Researcher: An isoleucine in a loop of this target, a Streptomyces anti-sigma factor antagonist, offers its backbone to a nanobody for hydrogen bonding.

Target: MTDSISVAKVTVELDVSTAGAMRKMLVDLVKQGRFFLVVDLTGVDHVDSTGVGVFIGVLKRIRAHDGALALVLTSDGVLRYFRWAGLTKVFPIFGTVDTAVEFLGREVPNAHA

Starting nanobody: EVQLVESGGGLVKPGGSLRLSCAASGFLLRYYAMAWFRQAPGKEREFVSAIDAIDRIQYADSVKGRFTISRDNAKNSLYLQMNSLRAEDTAVYYCAATLLQPEDLSGPDIYDYWGQGTLVTVSS

Backbone model:
């Protein structure tokens, strides 16, 4: 189950200064064949449009491989920004890593067999 | 292009049963928290029940033991089985959907998509 799912914890802010490193980390996982990703944002207090754009790009790569991406997010401020930016209509968002992993476990091929 | 279409409403006598359906199109229901709300004339929209993307279920106290929420991801549909209906269950019932999976699913403001509603009338 979890062998097919990667968890990436983000411990820095999601802004122009950090977006490149975060994009590389996530894209490298996809290049390694990791198409079921949990991105843990519980350590993030600030996000801007550049940071948000990274998730959209990664999602497009994942969808091209029939994968799935779930976010973990609890900060009300970051959630309000995601809602304002329309991202709550794009990504499944969970309150804990465990629930996001359980969700993705249902999406992994042969998970139900 | 996203649509939620409710059906199965109607007139029923007290003590009777109805099964509501909500067909989703334009998105995969399995990614979403799904809910039923209802609104009686002159009242605010009221939470009835919700089921999230990992099948955690919530009910309003007023319907526990009488209503059962379920979903069929293969049919992309949400259901509400309503038993032991009472006059106070008379309302327009709405299907709602969100990608947010918070612990409390009862707040109407978390839902991004809403159906147009189906009328349930419980009357002698």
């Amino acid at each position: 189950m979890t062998d097919s799912i990667s968890v990436a914890k983000v411990t820095v802010e999601l802004d122009v200064s950090t977006a490149g490193a975060m994009r590389k980390m996530l894209v490298d996982l996809v290049k390694q064949g990791r198409f079921f990703l949990v991105v843990d944002l519980t350590g993030v207090d600030h996000v801007d449009s550049t940071g948000v754009g990274v998730f959209i790009g990664v999602l497009k790569r994942i969808r091209a491989h029939d994968g799935a991406l779930a976010l973990v997010l609890t900060s009300d401020g970051v959630l309000r920004y995601f809602r304002w930016a329309g991202l709550t209509k794009v990504f499944p968002i969970f309150g804990t890593v465990d629930t996001a992993v359980e969700f993705l476990g249902r999406e992994v091929p042969n998970a139900h067999a | 292009e996203v649509q939620l279409v409710e059906s199965g409403g109607g007139l029923v006598k007290p003590g009777g049963s109805l099964r509501l359906s909500c067909a989703a199109s334009g998105f995969l229901l399995r990614y979403y928290a799904m809910a039923w709300f209802r609104q009686a004339p002159g009242k605010e929209r009221e939470f009835v029940s919700a089921i999230d993307a990992i099948d955690r279920i919530q009910y309003a106290d007023s319907v526990k033991g009488r209503f059962t929420i379920s979903r069929d991801n293969a049919k992309n549909s949400l259901y509400l089985q309503m038993n032991s209906l009472r006059a106070e269950d008379t309302a327009v019932y709405y299907c709602a959907a969100t990608l947010l999976q918070p612990e409390d699913l009862s707040g109407p403001d978390i839902y991004d998509y809403w159906g147009q509603g189906t009328l349930v009338t419980v009357s002698s």

How do they meet?

Modeller: The structures and binding outcomes here are all predicted rather than measured. Numbering each chain sequentially, the nanobody's L99 and Q101 in CDR3 bond to that isoleucine, target I93. CDR1 and CDR2 meet a target helix bearing F103, R106 and E107.

Researcher: Is the nanobody variant L100->Q/D112->A worth synthesizing for tighter binding?

Modeller: Likely yes: predicted binding improves greatly, making it the running best. In CDR3, L100 lies against target T88 and I93, whereas Q100 keeps T88 and hydrogen-bonds to target R83. Position 112 touches target K89 either way, and binder Q101 loses its packing against I93 but keeps the backbone bond. This pair alone cannot apportion the credit.

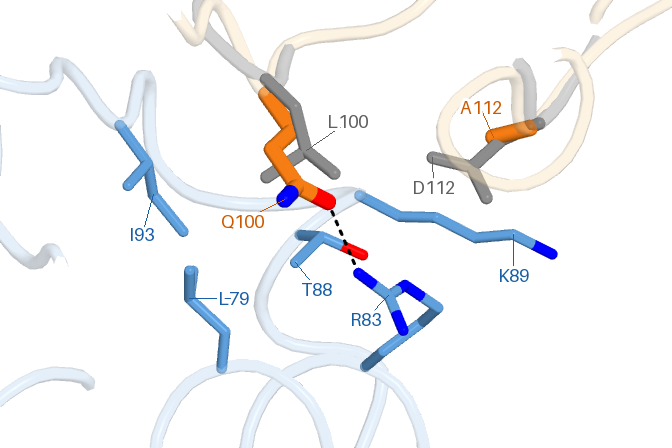
L100->Q/D112->A near target R83, T88 and K89, with old side chains gray, new ones orange and target residues blue. Each close-up shows one of several predicted models, with close polar atoms joined by dashes; the text counts only contacts that most of the models share.

Researcher: Would Q100->L compromise the hold of that running best?

Modeller: Yes, probably severely. Leucine cannot hydrogen-bond to target R83, and the nanobody's placement becomes uncertain. Since A112 stays, this isolates the glutamine as important.

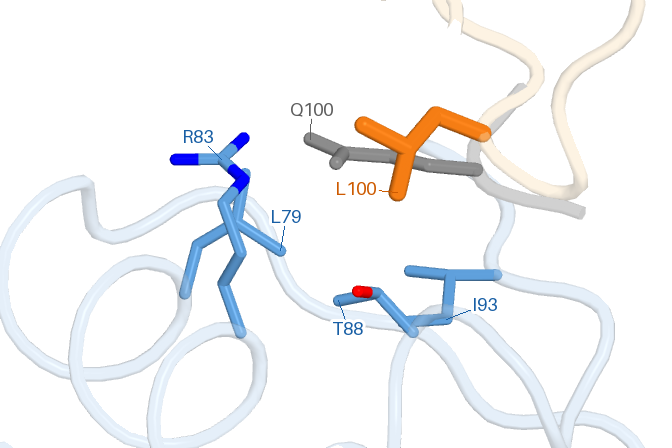
Q100->L near target L79, R83, T88 and I93.

Researcher: Does binding survive Q101->K/Y113->D intact?

Modeller: No, it is predicted to weaken sharply. In the running best's CDR3, Q101 meets target I93 and F94, and Y113 rests against target K89. With both new charges, no reliable arrangement emerges, and neither can be blamed alone.

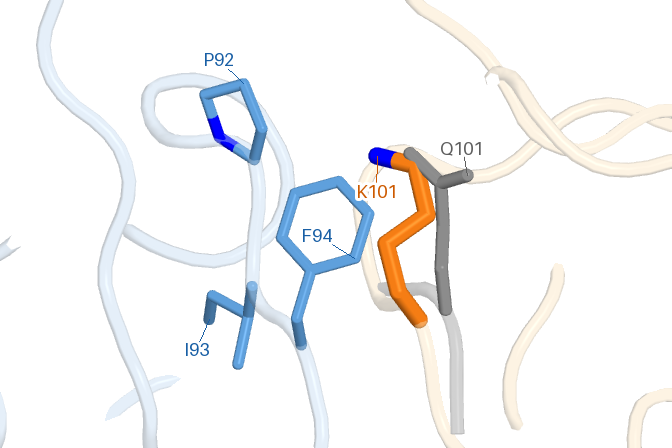
Q101->K, overlaid on the earlier pose, near target P92, I93 and F94.

Researcher: Does Q100->Y hurt or help?

Modeller: It hurts badly in the prediction. Tyrosine contacts target L79 and I93 in place of R83 and T88. Added nonpolar contact apparently cannot replace glutamine's hydrogen bond, which also fits the leucine result.

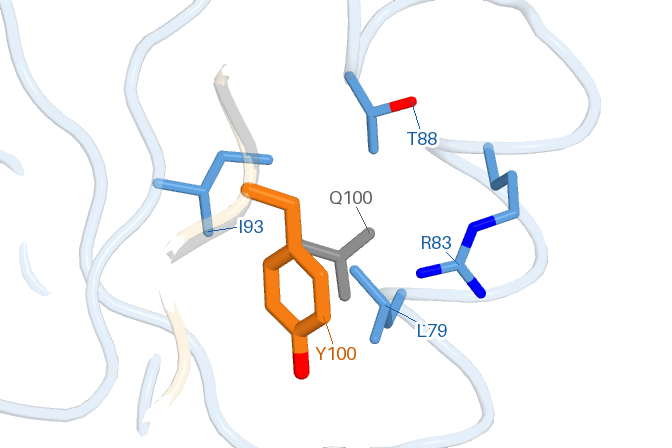
Q100->Y among target L79, R83, T88 and I93.

Researcher: Is Y32->L/D55->E likely to strengthen binding?

Modeller: No, it probably weakens it greatly. Y32 in CDR1 grazes target K89, while D55 in CDR2 forms a salt bridge with target R106. Glutamate keeps the charge with a longer reach, but the variant's geometry is unresolved, and either substitution could be responsible.

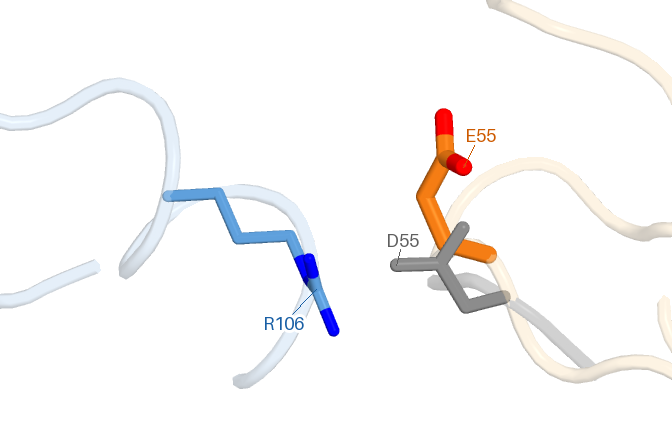
D55->E beside target R106.

Researcher: Weaker or stronger with Y32->E/L99->Y?

Modeller: Much weaker, as modelled. Binder L99 nestles against the target stretch from T88 to P92, where tyrosine may be too bulky. Glutamate at 32 could in principle attract target K89, but no dependable complex shows that, and the two effects remain entangled.

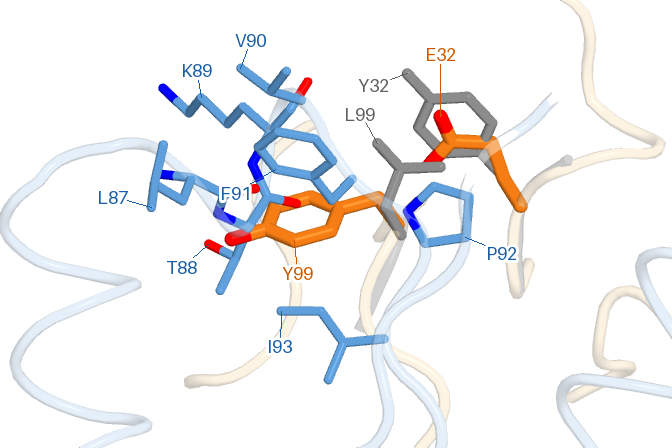
Y32->E/L99->Y, overlaid on the earlier pose, along target L87 to I93.

Researcher: Is A53->T/D109->N worth making?

Modeller: No, it probably binds far worse. A53 in CDR2 sits against target F103 and makes a backbone hydrogen bond to target R106, while D109 in CDR3 brushes target R83. Crowding by threonine or loss of the negative charge might matter, but the new contacts are uncertain.

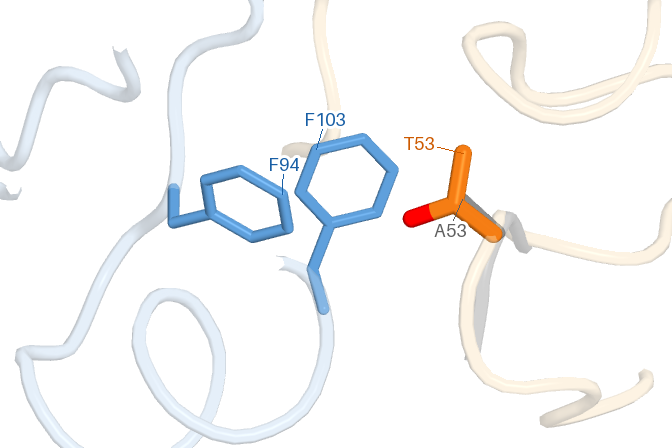
A53->T near target F94 and F103.

Researcher: Would R30->Y loosen the nanobody's hold?

Modeller: Yes, a large loss is expected. R30 in CDR1 forms a salt bridge with target E107, which neutral tyrosine cannot do. That may be why the variant finds no settled position.

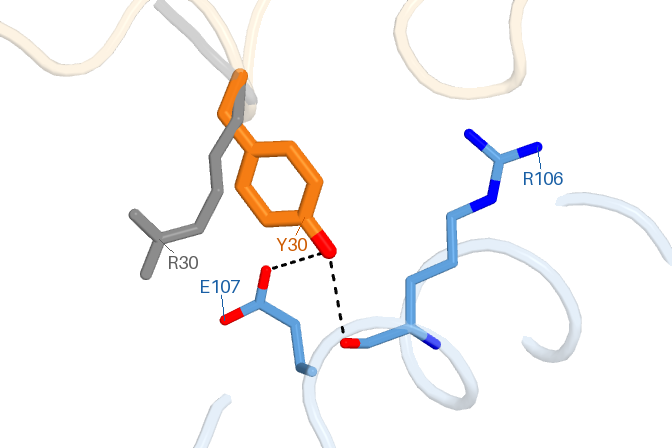
R30->Y near target R106 and E107.

Researcher: Does binding come through Y32->R intact?

Modeller: No, computed binding falls steeply, leaving no clear docking arrangement. Arginine might be repelled by target K89, but the original tyrosine's faint contact there does little to explain so large a loss.

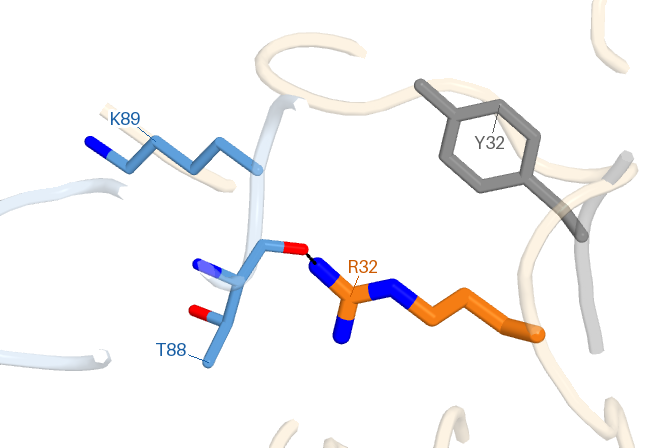
Y32->R near target T88 and K89.

Researcher: Say whether L99->W hurts or helps.

Modeller: It is predicted to hurt greatly. Leucine fits along target T88 to P92 while bonding to the I93 backbone, whereas the tryptophan variant cannot be placed reliably. The large ring plausibly disrupts that close fit.

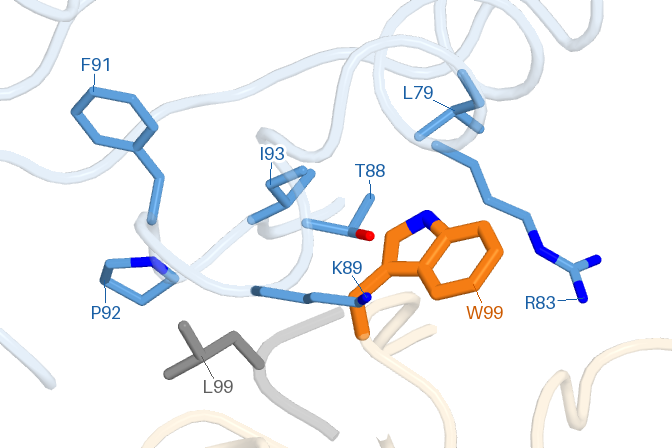
L99->W near target T88, K89, F91, P92 and I93.

Researcher: Is R30->Q/Y113->F likely to tighten binding?

Modeller: No, it probably weakens it markedly. Binder F113 still rests against target K89, but Q30 only skims target F103 and E107, with the salt bridge gone. Lost charge would fit the R30->Y result too, though removing the hydroxyl at 113 may contribute.

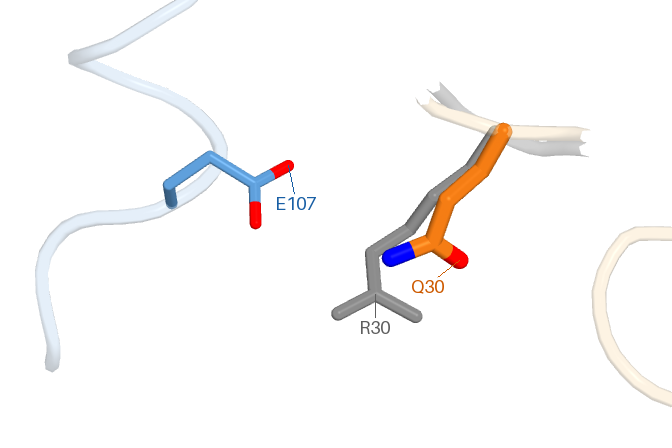
R30->Q beside target E107.

Researcher: Weaker or stronger with Q100->Y/Q101->N?

Modeller: Far weaker in the prediction, with no trustworthy geometry. The glutamine that bonds to target R83 is gone, and the side chain against target F94 is shortened. Tyrosine alone already fares badly, so asparagine's own effect is unknown.

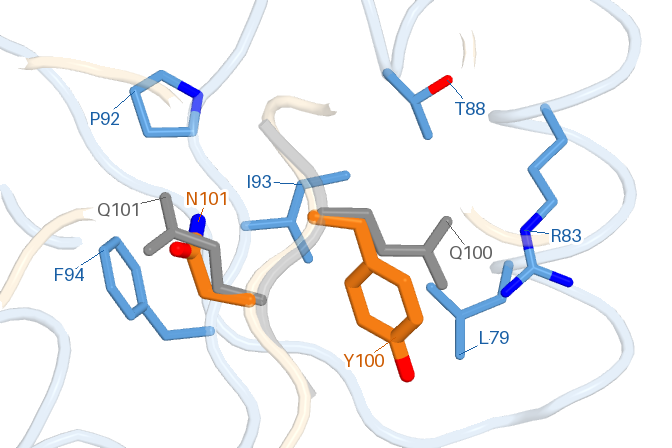
Q100->Y/Q101->N near target R83, T88, I93 and F94.

Researcher: Is R56->Q/Q101->W worth synthesizing?

Modeller: No, expect much poorer binding. R56 in CDR2 has only a glancing contact with target T99, while binder Q101 pairs with the target's I93 backbone. Tryptophan might disturb that pairing, but the variant's placement is unclear and neither substitution is isolated.

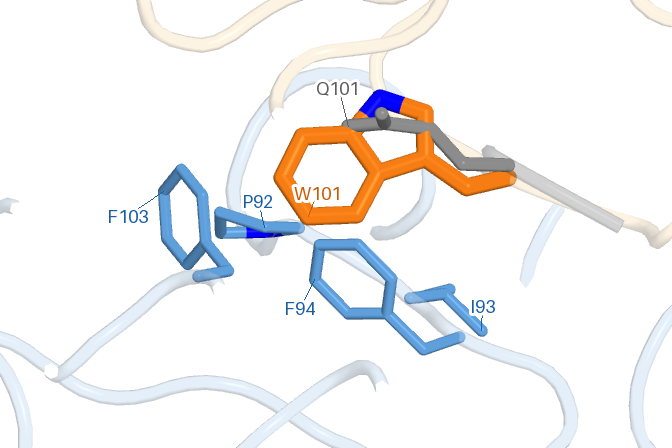
Q101->W, overlaid on the earlier pose, near target I93, F94 and F103.

Researcher: Would I54->W compromise the hold?

Modeller: Yes, likely by a wide margin. I54 in CDR2 tucks against target T99, E102, F103 and R106, with a backbone hydrogen bond to R106. Tryptophan yields no convincing complex, perhaps because it is too large to sit so close to the helix.

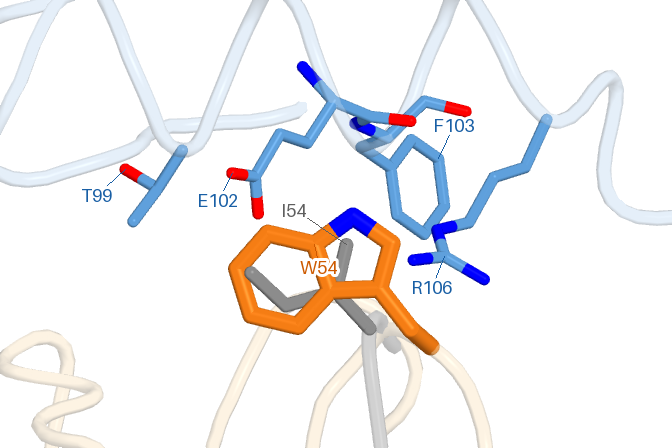
I54->W near target T99, E102, F103 and R106.

Researcher: Does binding survive R30->P/A53->W?

Modeller: No, modelled binding drops sharply, and the new contacts cannot be assigned. Proline removes the charge that pairs with target E107 and constrains the backbone, while tryptophan adds bulk where alanine meets target F103. Either could account for the loss.

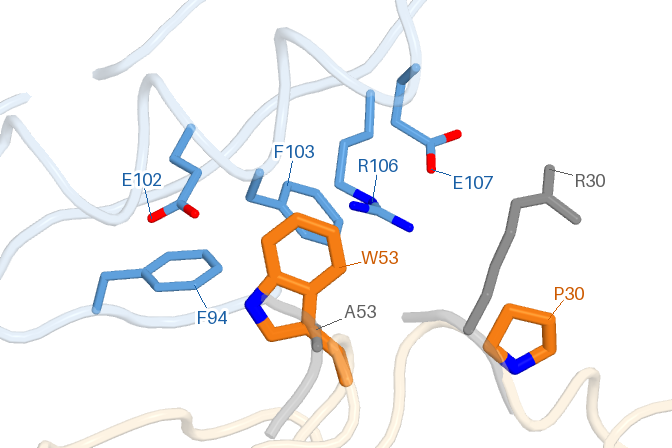
R30->P/A53->W near target F94, F103, R106 and E107.

Researcher: Does L99->Q/Q100->L help or hurt?

Modeller: It probably hurts a great deal, and the binding arrangement is left undefined. The swap puts a polar group where leucine lies against target V90, F91 and P92, and a nonpolar one where glutamine bonds to target R83. Q100->L is damaging alone, so position 99's share is unknown.

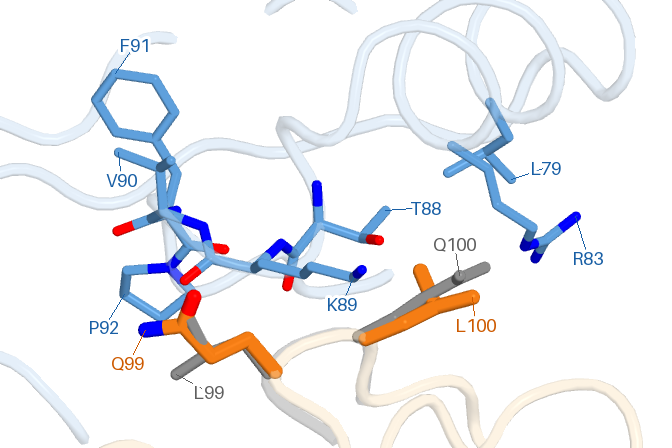
L99->Q/Q100->L near target R83 and T88 to P92.

Researcher: Is Y31->R likely to strengthen binding?

Modeller: Yes, likely, and it becomes the running best. In CDR1, Y31 lies against target F103 and E107 and hydrogen-bonds to E107. Arginine keeps both contacts and turns that bond into a salt bridge. Its long side chain presumably preserves the packing while adding a positive charge beside binder R30.

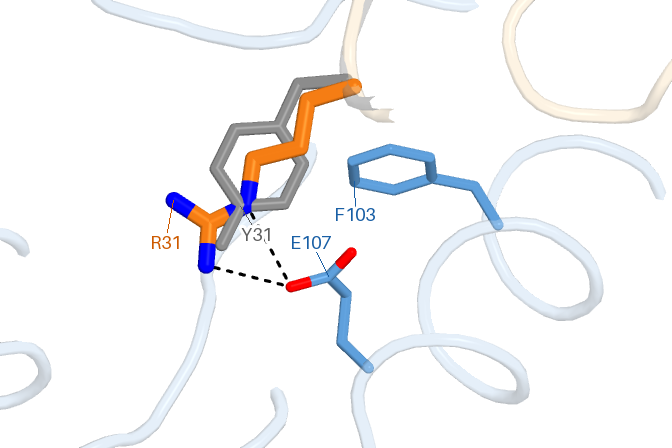
Y31->R beside target F103 and E107.

Researcher: Which design is best overall?

Modeller: The one carrying Y31->R/L100->Q/D112->A, which has a confidently modelled interface and is predicted to bind far better than the start.

Its sequence: EVQLVESGGGLVKPGGSLRLSCAASGFLLRRYAMAWFRQAPGKEREFVSAIDAIDRIQYADSVKGRFTISRDNAKNSLYLQMNSLRAEDTAVYYCAATLQQPEDLSGPDIYAYWGQGTLVTVSS

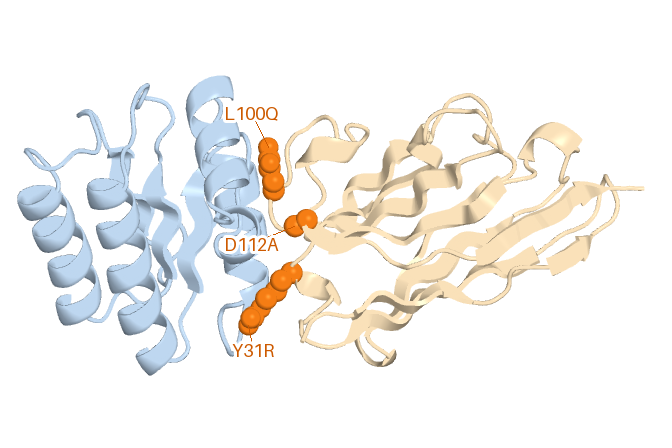
The final complex, with the target pale blue, the nanobody pale orange and side chains that differ from the start as orange spheres.

Researcher: What does this target want from a binder?

Modeller: At the target's helix, the predictions favor arginines at binder positions 30 and 31 facing E107, with small A53 and aliphatic I54 against target F103. Binder D55 supplies an acidic partner for target R106.

In CDR3, they favor leucine at 99 along target T88 to P92, and glutamine at 100 to hydrogen-bond with target R83. The best design also keeps the backbone bonds from L99 and Q101 to target I93, and places A112 and Y113 against target K89, though their separate value is unknown.

The predictions argue against tryptophan at binder 54 or 99, losing the charge at 30, leucine or tyrosine at 100, and arginine at 32. Positive charge appears useful where the target offers an acidic partner, while extra bulk at close-fitting positions is best avoided.